The target is an acylphosphatase, or possibly one domain of it, from an unclassified member of the Spirochaetota. The site spans a helical stretch bearing both charged and hydrophobic side chains, a loop leading into it, and neighboring strands. The binder is a nanobody, numbered sequentially along its chain rather than by an antibody scheme. All structures and binding effects here come from computation, not experiment.

Target sequence: MARRLILHGRVQGVCCRQYCSTYARNMGLSGAATNLYDGTVEVLLDTDDGIAIERYISALESNPRRVQFYGMIESIDSVDYTGAVRGDYRF

Starting nanobody: DVQLQASGGGSVQAGGSLRLSCVASQNIDSFFSIGWYRQVPGSQRERVALIAKDETDIAGSVEGRFTISRDNAKNSIYLQMNNLKPEDSAVYYCRALKKSIYWGQGTQVTVSS

Predicted starting complex, target first:
Amino acid sequence: MARRLILHGRVQGVCCRQYCSTYARNMGLSGAATNLYDGTVEVLLDTDDGIAIERYISALESNPRRVQFYGMIESIDSVDYTGAVRGDYRF
Amino acid sequence: DVQLQASGGGSVQAGGSLRLSCVASQNIDSFFSIGWYRQVPGSQRERVALIAKDETDIAGSVEGRFTISRDNAKNSIYLQMNNLKPEDSAVYYCRALKKSIYWGQGTQVTVSS
Repeated sequence: MARRLILHGRVQGVCCRQYCSTYARNMGLSGAATNLYDGTVEVLLDTDDGIAIERYISALESNPRRVQFYGMIESIDSVDYTGAVRGDYRF
Repeated sequence: DVQLQASGGGSVQAGGSLRLSCVASQNIDSFFSIGWYRQVPGSQRERVALIAKDETDIAGSVEGRFTISRDNAKNSIYLQMNNLKPEDSAVYYCRALKKSIYWGQGTQVTVSS
């Protein structure tokens, strides 16, 4: 079981996928980030650990390590995901 | 479609206790996660305590002093705050994750030395 996040806001062309990857690697989470053609960023996390997922989301929102990110995440959707964990930017 | 109402804030002397409550418009088990955040003016909101399924998470700064619990029959979660310190003074928010992130109204906690 994996988790699918959809990041809304100014999230493409602003280092968002690298930003997402940096926090995931810092937390030992595997997955992938993909720019979707509707302007959002999809993040797939290869875990069903609810605490780890919430810590990850919280880190993206507050950027406690001051990772380079030139955009703004305005909202995040989150659903269960059962497909292959693949994407443009693997981590 | 998710509503969260936090209550129980107030003023207390250092070393005292408070219990915060958050009533949700839905069953606690319907959320992917639910818990407490706090914010001091001029700072980002910080995670305090979370429940996800049968697991809990307590921030290191309050470990041993704060406990999170739930009462599913009342669609409620609680934050028991013991041995309060002036640095615990903040606005406390209830937050839930489902298809989006939902925030409740804040409740002020003020701890005087």

## Mutant 1: position 55

Would the binder bind better or worse after mutating glutamate 55 to lysine?

Prediction: Neither, it should be similar. In the binder's CDR2, Glu55 sits near the target's Asp49, another negative charge. Lysine replaces that pairing with a salt bridge, yet the favorable chemistry brings no clear gain. The starting sequence remains the best design so far.

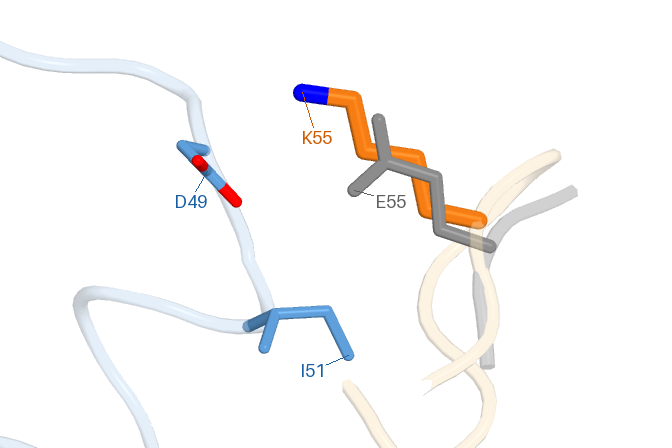
Glutamate 55 to lysine beside the target's Asp49 and Ile51, with the old side chain gray, the new one orange and target residues blue. Dashes in these pictures mark polar contacts in a single prediction; the text counts only contacts that most of the models share.

## Mutant 2: position 32

Does the phenylalanine 32 to glutamate mutant still hold onto the target as well as before?

Prediction: No, it holds on less well. Phe32, in CDR1, rests against the target's Arg3, Gly50 and Ile53. The mutant has no reliable modelled pose, but a charged carboxylate is probably a poor substitute for a nonpolar ring here, even with an arginine nearby. Phe32 stays.

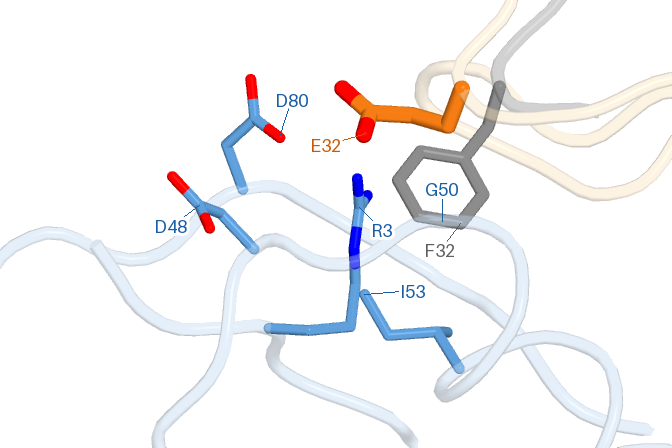
Phenylalanine 32 to glutamate, with the target's Arg3, Gly50 and Ile53.

## Mutant 3: position 95

Does mutating arginine 95 to glutamine hurt binding?

Prediction: Yes, it hurts badly. Arg95, in CDR3, forms salt bridges with both Glu54 and Glu61 on the target's helix. Glutamine can donate hydrogen bonds but is shorter and neutral, which may explain why no dependable pose emerges. The mutation is dropped.

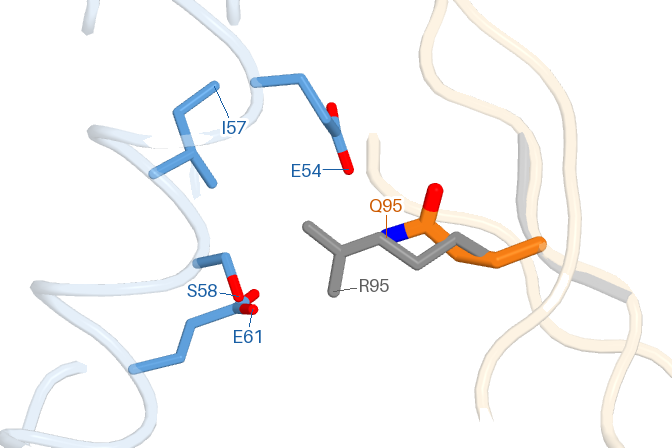
Arginine 95 to glutamine, overlaid on the earlier pose near the target's Glu54 and Glu61.

## Mutant 4: position 57

Would binding be better or worse after mutating aspartate 57 to lysine?

Prediction: Much worse. The binder's Asp57, in CDR2, lies against the target's Ile51 and forms a salt bridge with its Arg55. The mutant's placement is uncertain, but lysine would remove that bridge and bring two positive charges together. Asp57 is retained.

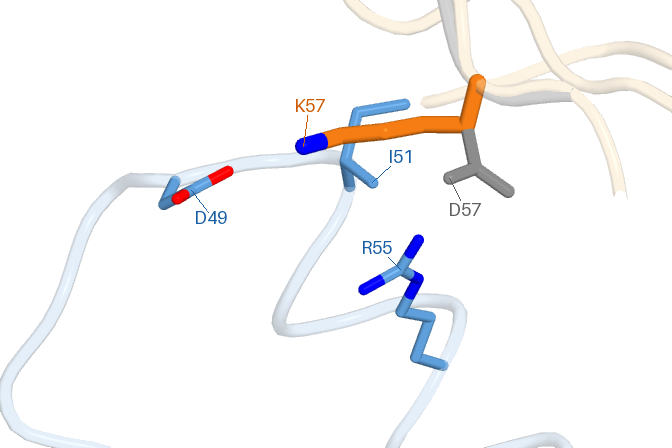
Aspartate 57 to lysine, overlaid on the earlier pose beside the target's Ile51 and Arg55.

## Mutant 5: position 95

Does the arginine 95 to tyrosine mutant grip the target as well as before?

Prediction: No, far less well. Tyrosine is large and carries a hydroxyl, but it cannot reproduce arginine's salt bridges to the target's Glu54 and Glu61. No convincing complex is modelled, suggesting that bulk cannot stand in for charge. Arg95 stays.

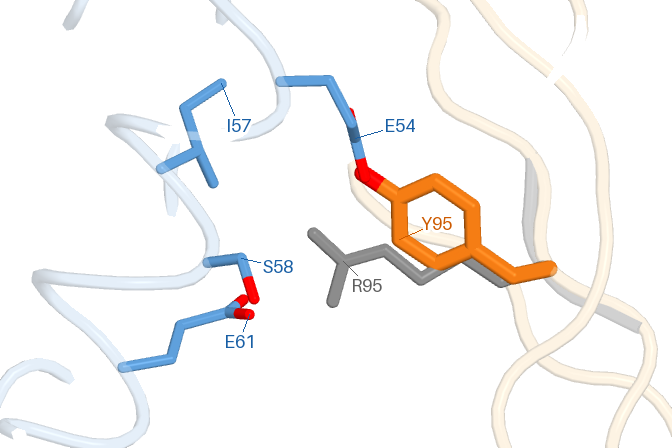
Arginine 95 to tyrosine, overlaid on the earlier pose with the target's Glu54 and Glu61.

## Mutant 6: position 55

Does changing glutamate 55 to tyrosine harm binding?

Prediction: Yes, severely. Tyrosine removes the binder's negative charge near the target's Asp49, yet leaves no trustworthy pose. Since both glutamate and lysine are tolerated, the sign of the charge cannot explain this; the bulky ring may fit poorly where flexible chains can adjust. The mutation is not kept.

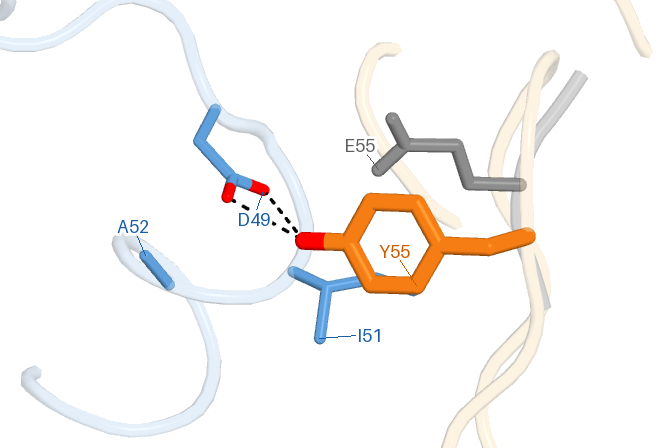
Glutamate 55 to tyrosine near the target's Asp49, Ile51 and Ala52.

## Mutant 7: position 95

Would the nanobody bind better or worse after mutating arginine 95 to serine?

Prediction: Far worse, apparently. Serine has neither the charge nor the reach with which arginine engages the target's Glu54 and Glu61. The model cannot place this mutant with confidence, plausibly because both salt bridges are gone. Arginine is kept.

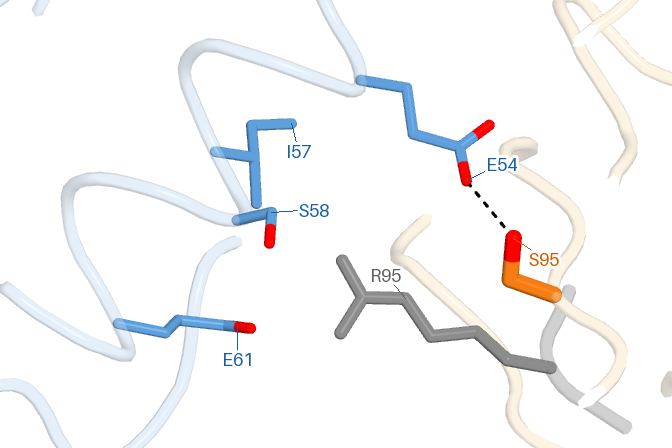
Arginine 95 to serine, shown with the target's Glu54, Ile57, Ser58 and Glu61.

## Mutant 8: position 95

Does the arginine 95 to asparagine mutant hold on as well as the best design so far?

Prediction: No, it holds on much less well. Like glutamine, asparagine offers a neutral amide, on an even shorter arm, and again the pose is unresolved. Polarity alone seems insufficient opposite the target's Glu54 and Glu61. The starting design stands.

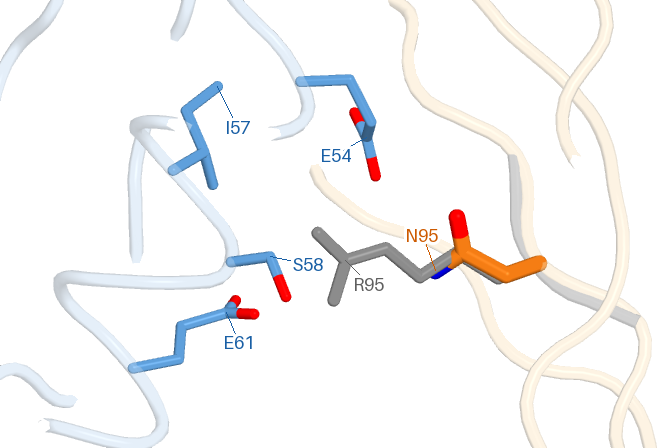
Arginine 95 to asparagine, overlaid on the earlier pose by the target's Glu54 and Glu61.

## Mutant 9: position 99

Does mutating lysine 99 to asparagine hurt binding?

Prediction: No, it helps. With either side chain, this CDR3 residue makes a backbone-to-backbone hydrogen bond with the target's Ser78. The gains appear in its neighbors: the binder's Lys98 makes a backbone hydrogen bond to the target's Arg3, Ser100 hydrogen bonds to the backbone of the target's Ile76, and Ile101 leans on that same isoleucine. Asparagine may let the loop settle more snugly along the strand. This becomes the best design so far, and Asn99 is carried forward.

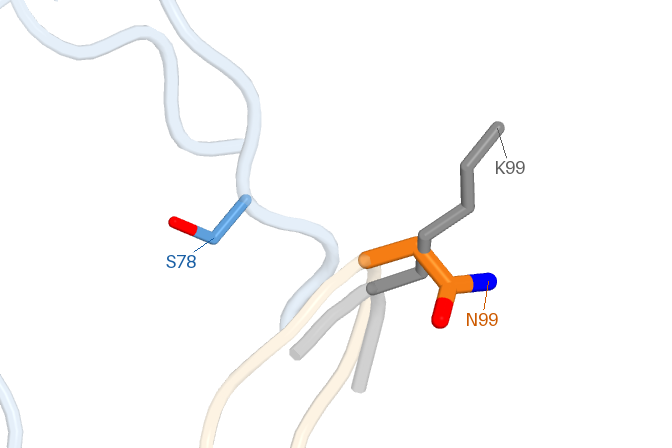
Lysine 99 to asparagine next to the target's Ser78.

## Mutant 10: position 32

Would binding be better or worse after mutating phenylalanine 32 to tyrosine?

Prediction: Much worse. Tyrosine adds only a hydroxyl to the ring that sits on the target's Arg3, Gly50 and Ile53, yet no reliable pose remains. Taken with the glutamate mutant, this suggests that the patch accommodates a polar tip poorly. Phe32 stays.

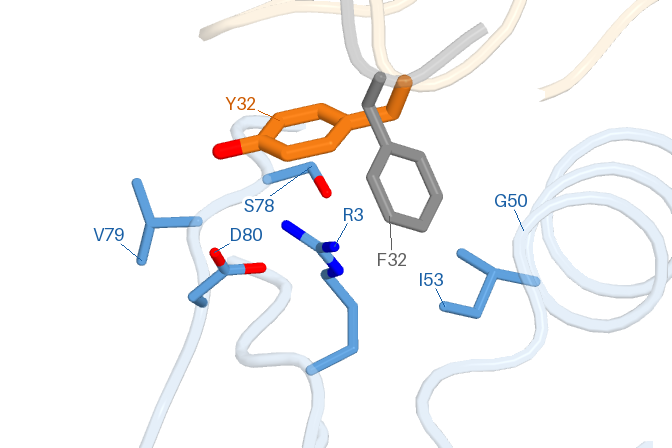
Phenylalanine 32 to tyrosine among the target's Arg3, Gly50, Ile53 and Ser78.

## Mutant 11: position 33

Does the serine 33 to asparagine mutant still hold the target as well as before?

Prediction: No, far less well. Ser33, in CDR1, hydrogen bonds to the target's Glu54. Asparagine could do so in principle, but its larger amide may crowd the spot or point the wrong way. Without a dependable pose, the cause remains uncertain. Serine is retained.

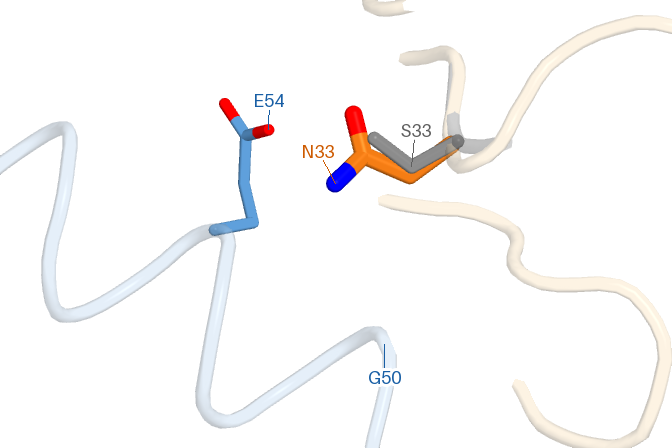
Serine 33 to asparagine, overlaid on the earlier pose near the target's Gly50 and Glu54.

## Mutant 12: position 97

Does changing leucine 97 to arginine impair binding?

Prediction: Yes, it does. Leu97, in CDR3, nestles against the target's Ile57 and Ser78. Arginine still touches Ile57, and adds salt bridges to the target's Glu54 and Glu61 and a hydrogen bond to its Ser58. However, the binder shifts. Although CDR1 and CDR2 pick up some packing, framework Tyr37 loses its hydrogen bond to Glu54, framework Gln44 leaves the target's Ser62, and the binder's Lys53 approaches the like-charged Arg3 of the target.

The new arginine may be competing for glutamates that Arg95 already serves, at the expense of the overall fit. Leu97 stays.

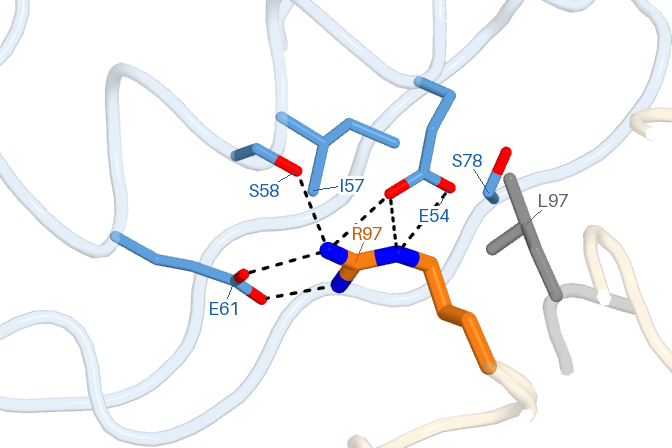
Leucine 97 to arginine, with the target's Glu54, Ile57, Ser58, Glu61 and Ser78.

## Mutant 13: position 57

Would the binder do better or worse after mutating aspartate 57 to isoleucine?

Prediction: Far worse. Isoleucine might seem to suit the target's nearby Ile51, but it cannot form aspartate's salt bridge with the target's Arg55, and no credible pose is found. Since neutral and positive replacements both fare badly, the missing negative charge is the likely common cause. Asp57 is kept.

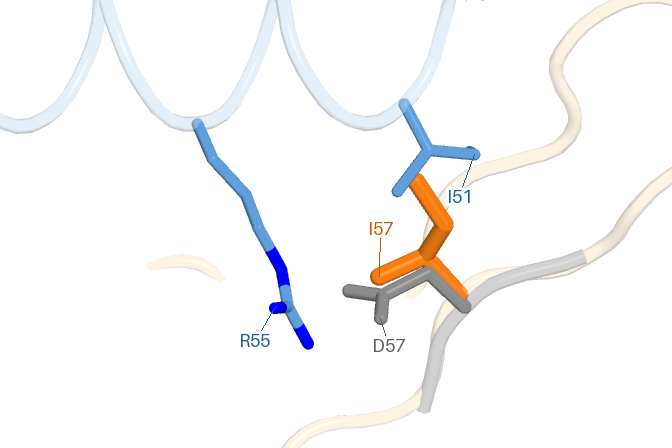
Aspartate 57 to isoleucine, overlaid on the earlier pose beside the target's Ile51 and Arg55.

## Mutant 14: position 98

Does the lysine 98 to alanine mutant hold on as well as before?

Prediction: Yes, about as well. Lys98, in CDR3, makes a backbone hydrogen bond to the target's Arg3, whereas alanine only grazes the target's Arg3 and Ser78. Neither that bond nor the long side chain appears to contribute much. With no clear gain, Lys98 remains.

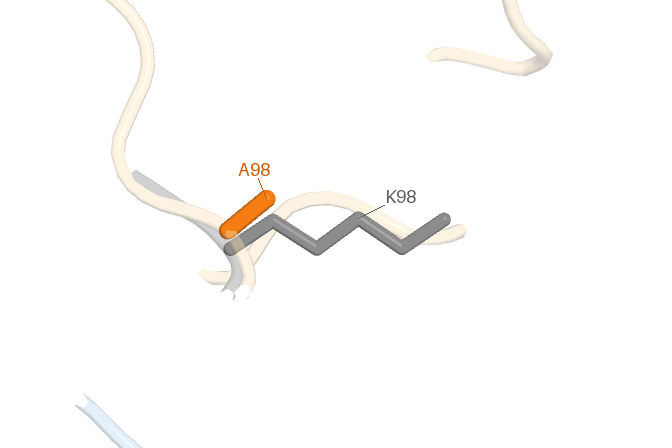
Lysine 98 to alanine, with no target residue close enough to draw.

## Mutant 15: position 55

Does mutating glutamate 55 to lysine hurt binding in the design carrying Asn99?

Prediction: No, it helps. As in the first mutant, a like-charge pairing with the target's Asp49 becomes a salt bridge, a plausible source of the gain. The contacts do not explain why the benefit shows only now, though a better-seated CDR3 could play a part. Lys55 joins Asn99 in the best design so far.

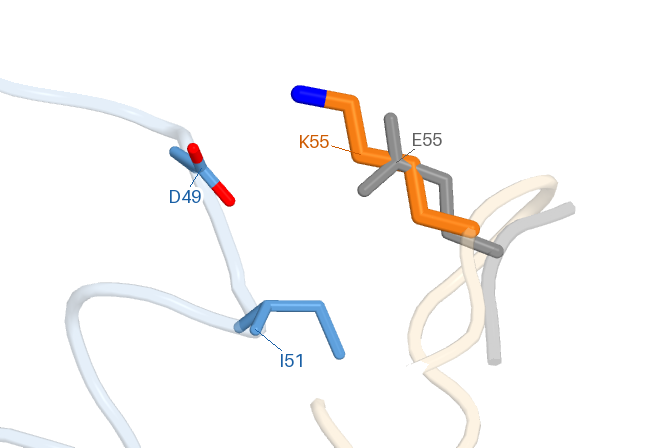
Glutamate 55 to lysine beside the target's Asp49 and Ile51.

## Mutant 16: position 95

Would binding be better or worse after mutating arginine 95 to threonine?

Prediction: Much worse. Threonine manages a hydrogen bond to the target's Glu54, but the salt bridges to Glu54 and Glu61 disappear. The binder's Phe32 also loses touch with the target's Gly50 and Ile53, and Tyr37 loses its bond to Glu54. New packing by the binder's Ser33, Gln44 and Lys55 evidently does not compensate. Arg95 seems to hold the wider interface in place, and it stays.

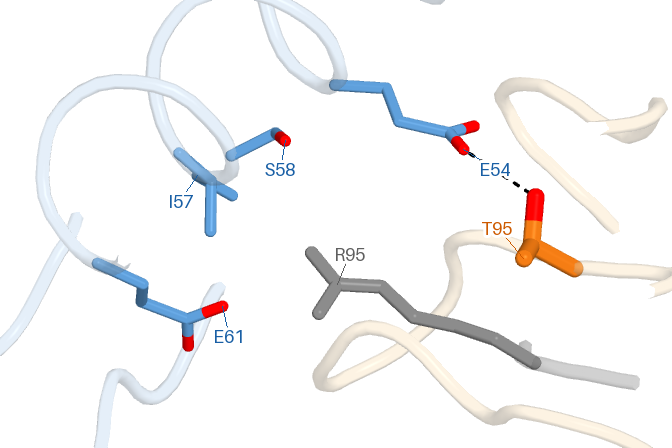
Arginine 95 to threonine, with the target's Glu54, Ile57, Ser58 and Glu61.

## Mutant 17: position 31

Does the phenylalanine 31 to isoleucine mutant still hold onto the target as well as before?

Prediction: Yes, and even better. Neither side chain at this CDR1 position touches the target consistently. Elsewhere, the binder's Tyr37 actually loses its packing on the target's Ser58, as does Leu97 on the target's Ser78. The contacts do not account for the gain, which might reflect an indirect effect on the loop bearing Phe32. Ile31 is kept.

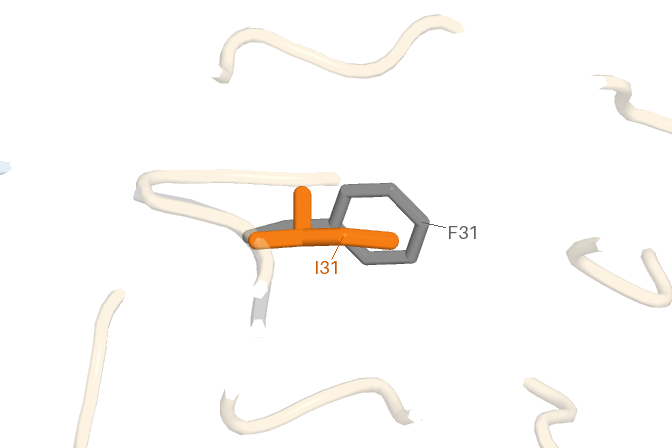
Phenylalanine 31 to isoleucine, with no target residue near enough to be shown.

## What this target wants

The best design overall carries phenylalanine 31 to isoleucine, glutamate 55 to lysine and lysine 99 to asparagine. It is predicted to bind far better than the starting nanobody, with a confidently modelled interface.

Final sequence: DVQLQASGGGSVQAGGSLRLSCVASQNIDSIFSIGWYRQVPGSQRERVALIAKDKTDIAGSVEGRFTISRDNAKNSIYLQMNNLKPEDSAVYYCRALKNSIYWGQGTQVTVSS

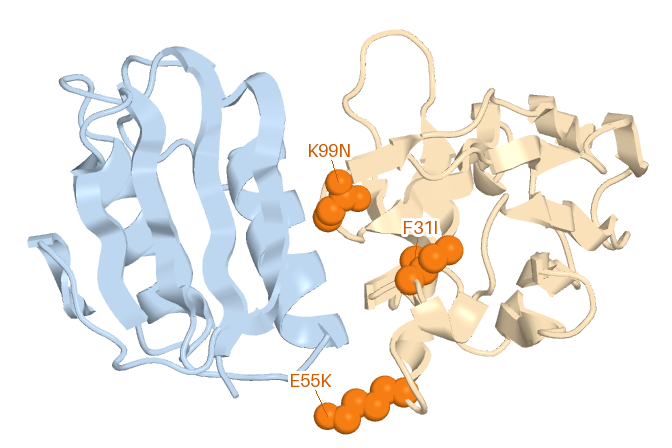
The whole final complex, with the target pale blue, the binder pale orange and the side chains that differ from the start as orange spheres.

The predictions favor matching the charges along the target's helix and its preceding loop. The binder needs arginine at 95 for the target's Glu54 and Glu61, and aspartate at 57 for its Arg55. Lysine at 55, facing the target's Asp49, adds a predicted gain once Asn99 is present.

Around these, the models favor phenylalanine at binder position 32 over the target's Arg3, Gly50 and Ile53, a small serine at 33 bonding to its Glu54, and leucine at 97 against its Ile57. Asparagine at 99 accompanies closer CDR3 contact with the target's strand from Ile76 to Ser78. Isoleucine is preferred at 31 for unclear reasons, while 98 tolerates alanine.

The predictions argue against neutral side chains at 95, loss of the acid at 57, polar replacements at 32, a larger amide at 33 and tyrosine at 55. They also disfavor a second arginine at 97, whose extra salt bridges come with a shifted pose and weaker predicted binding.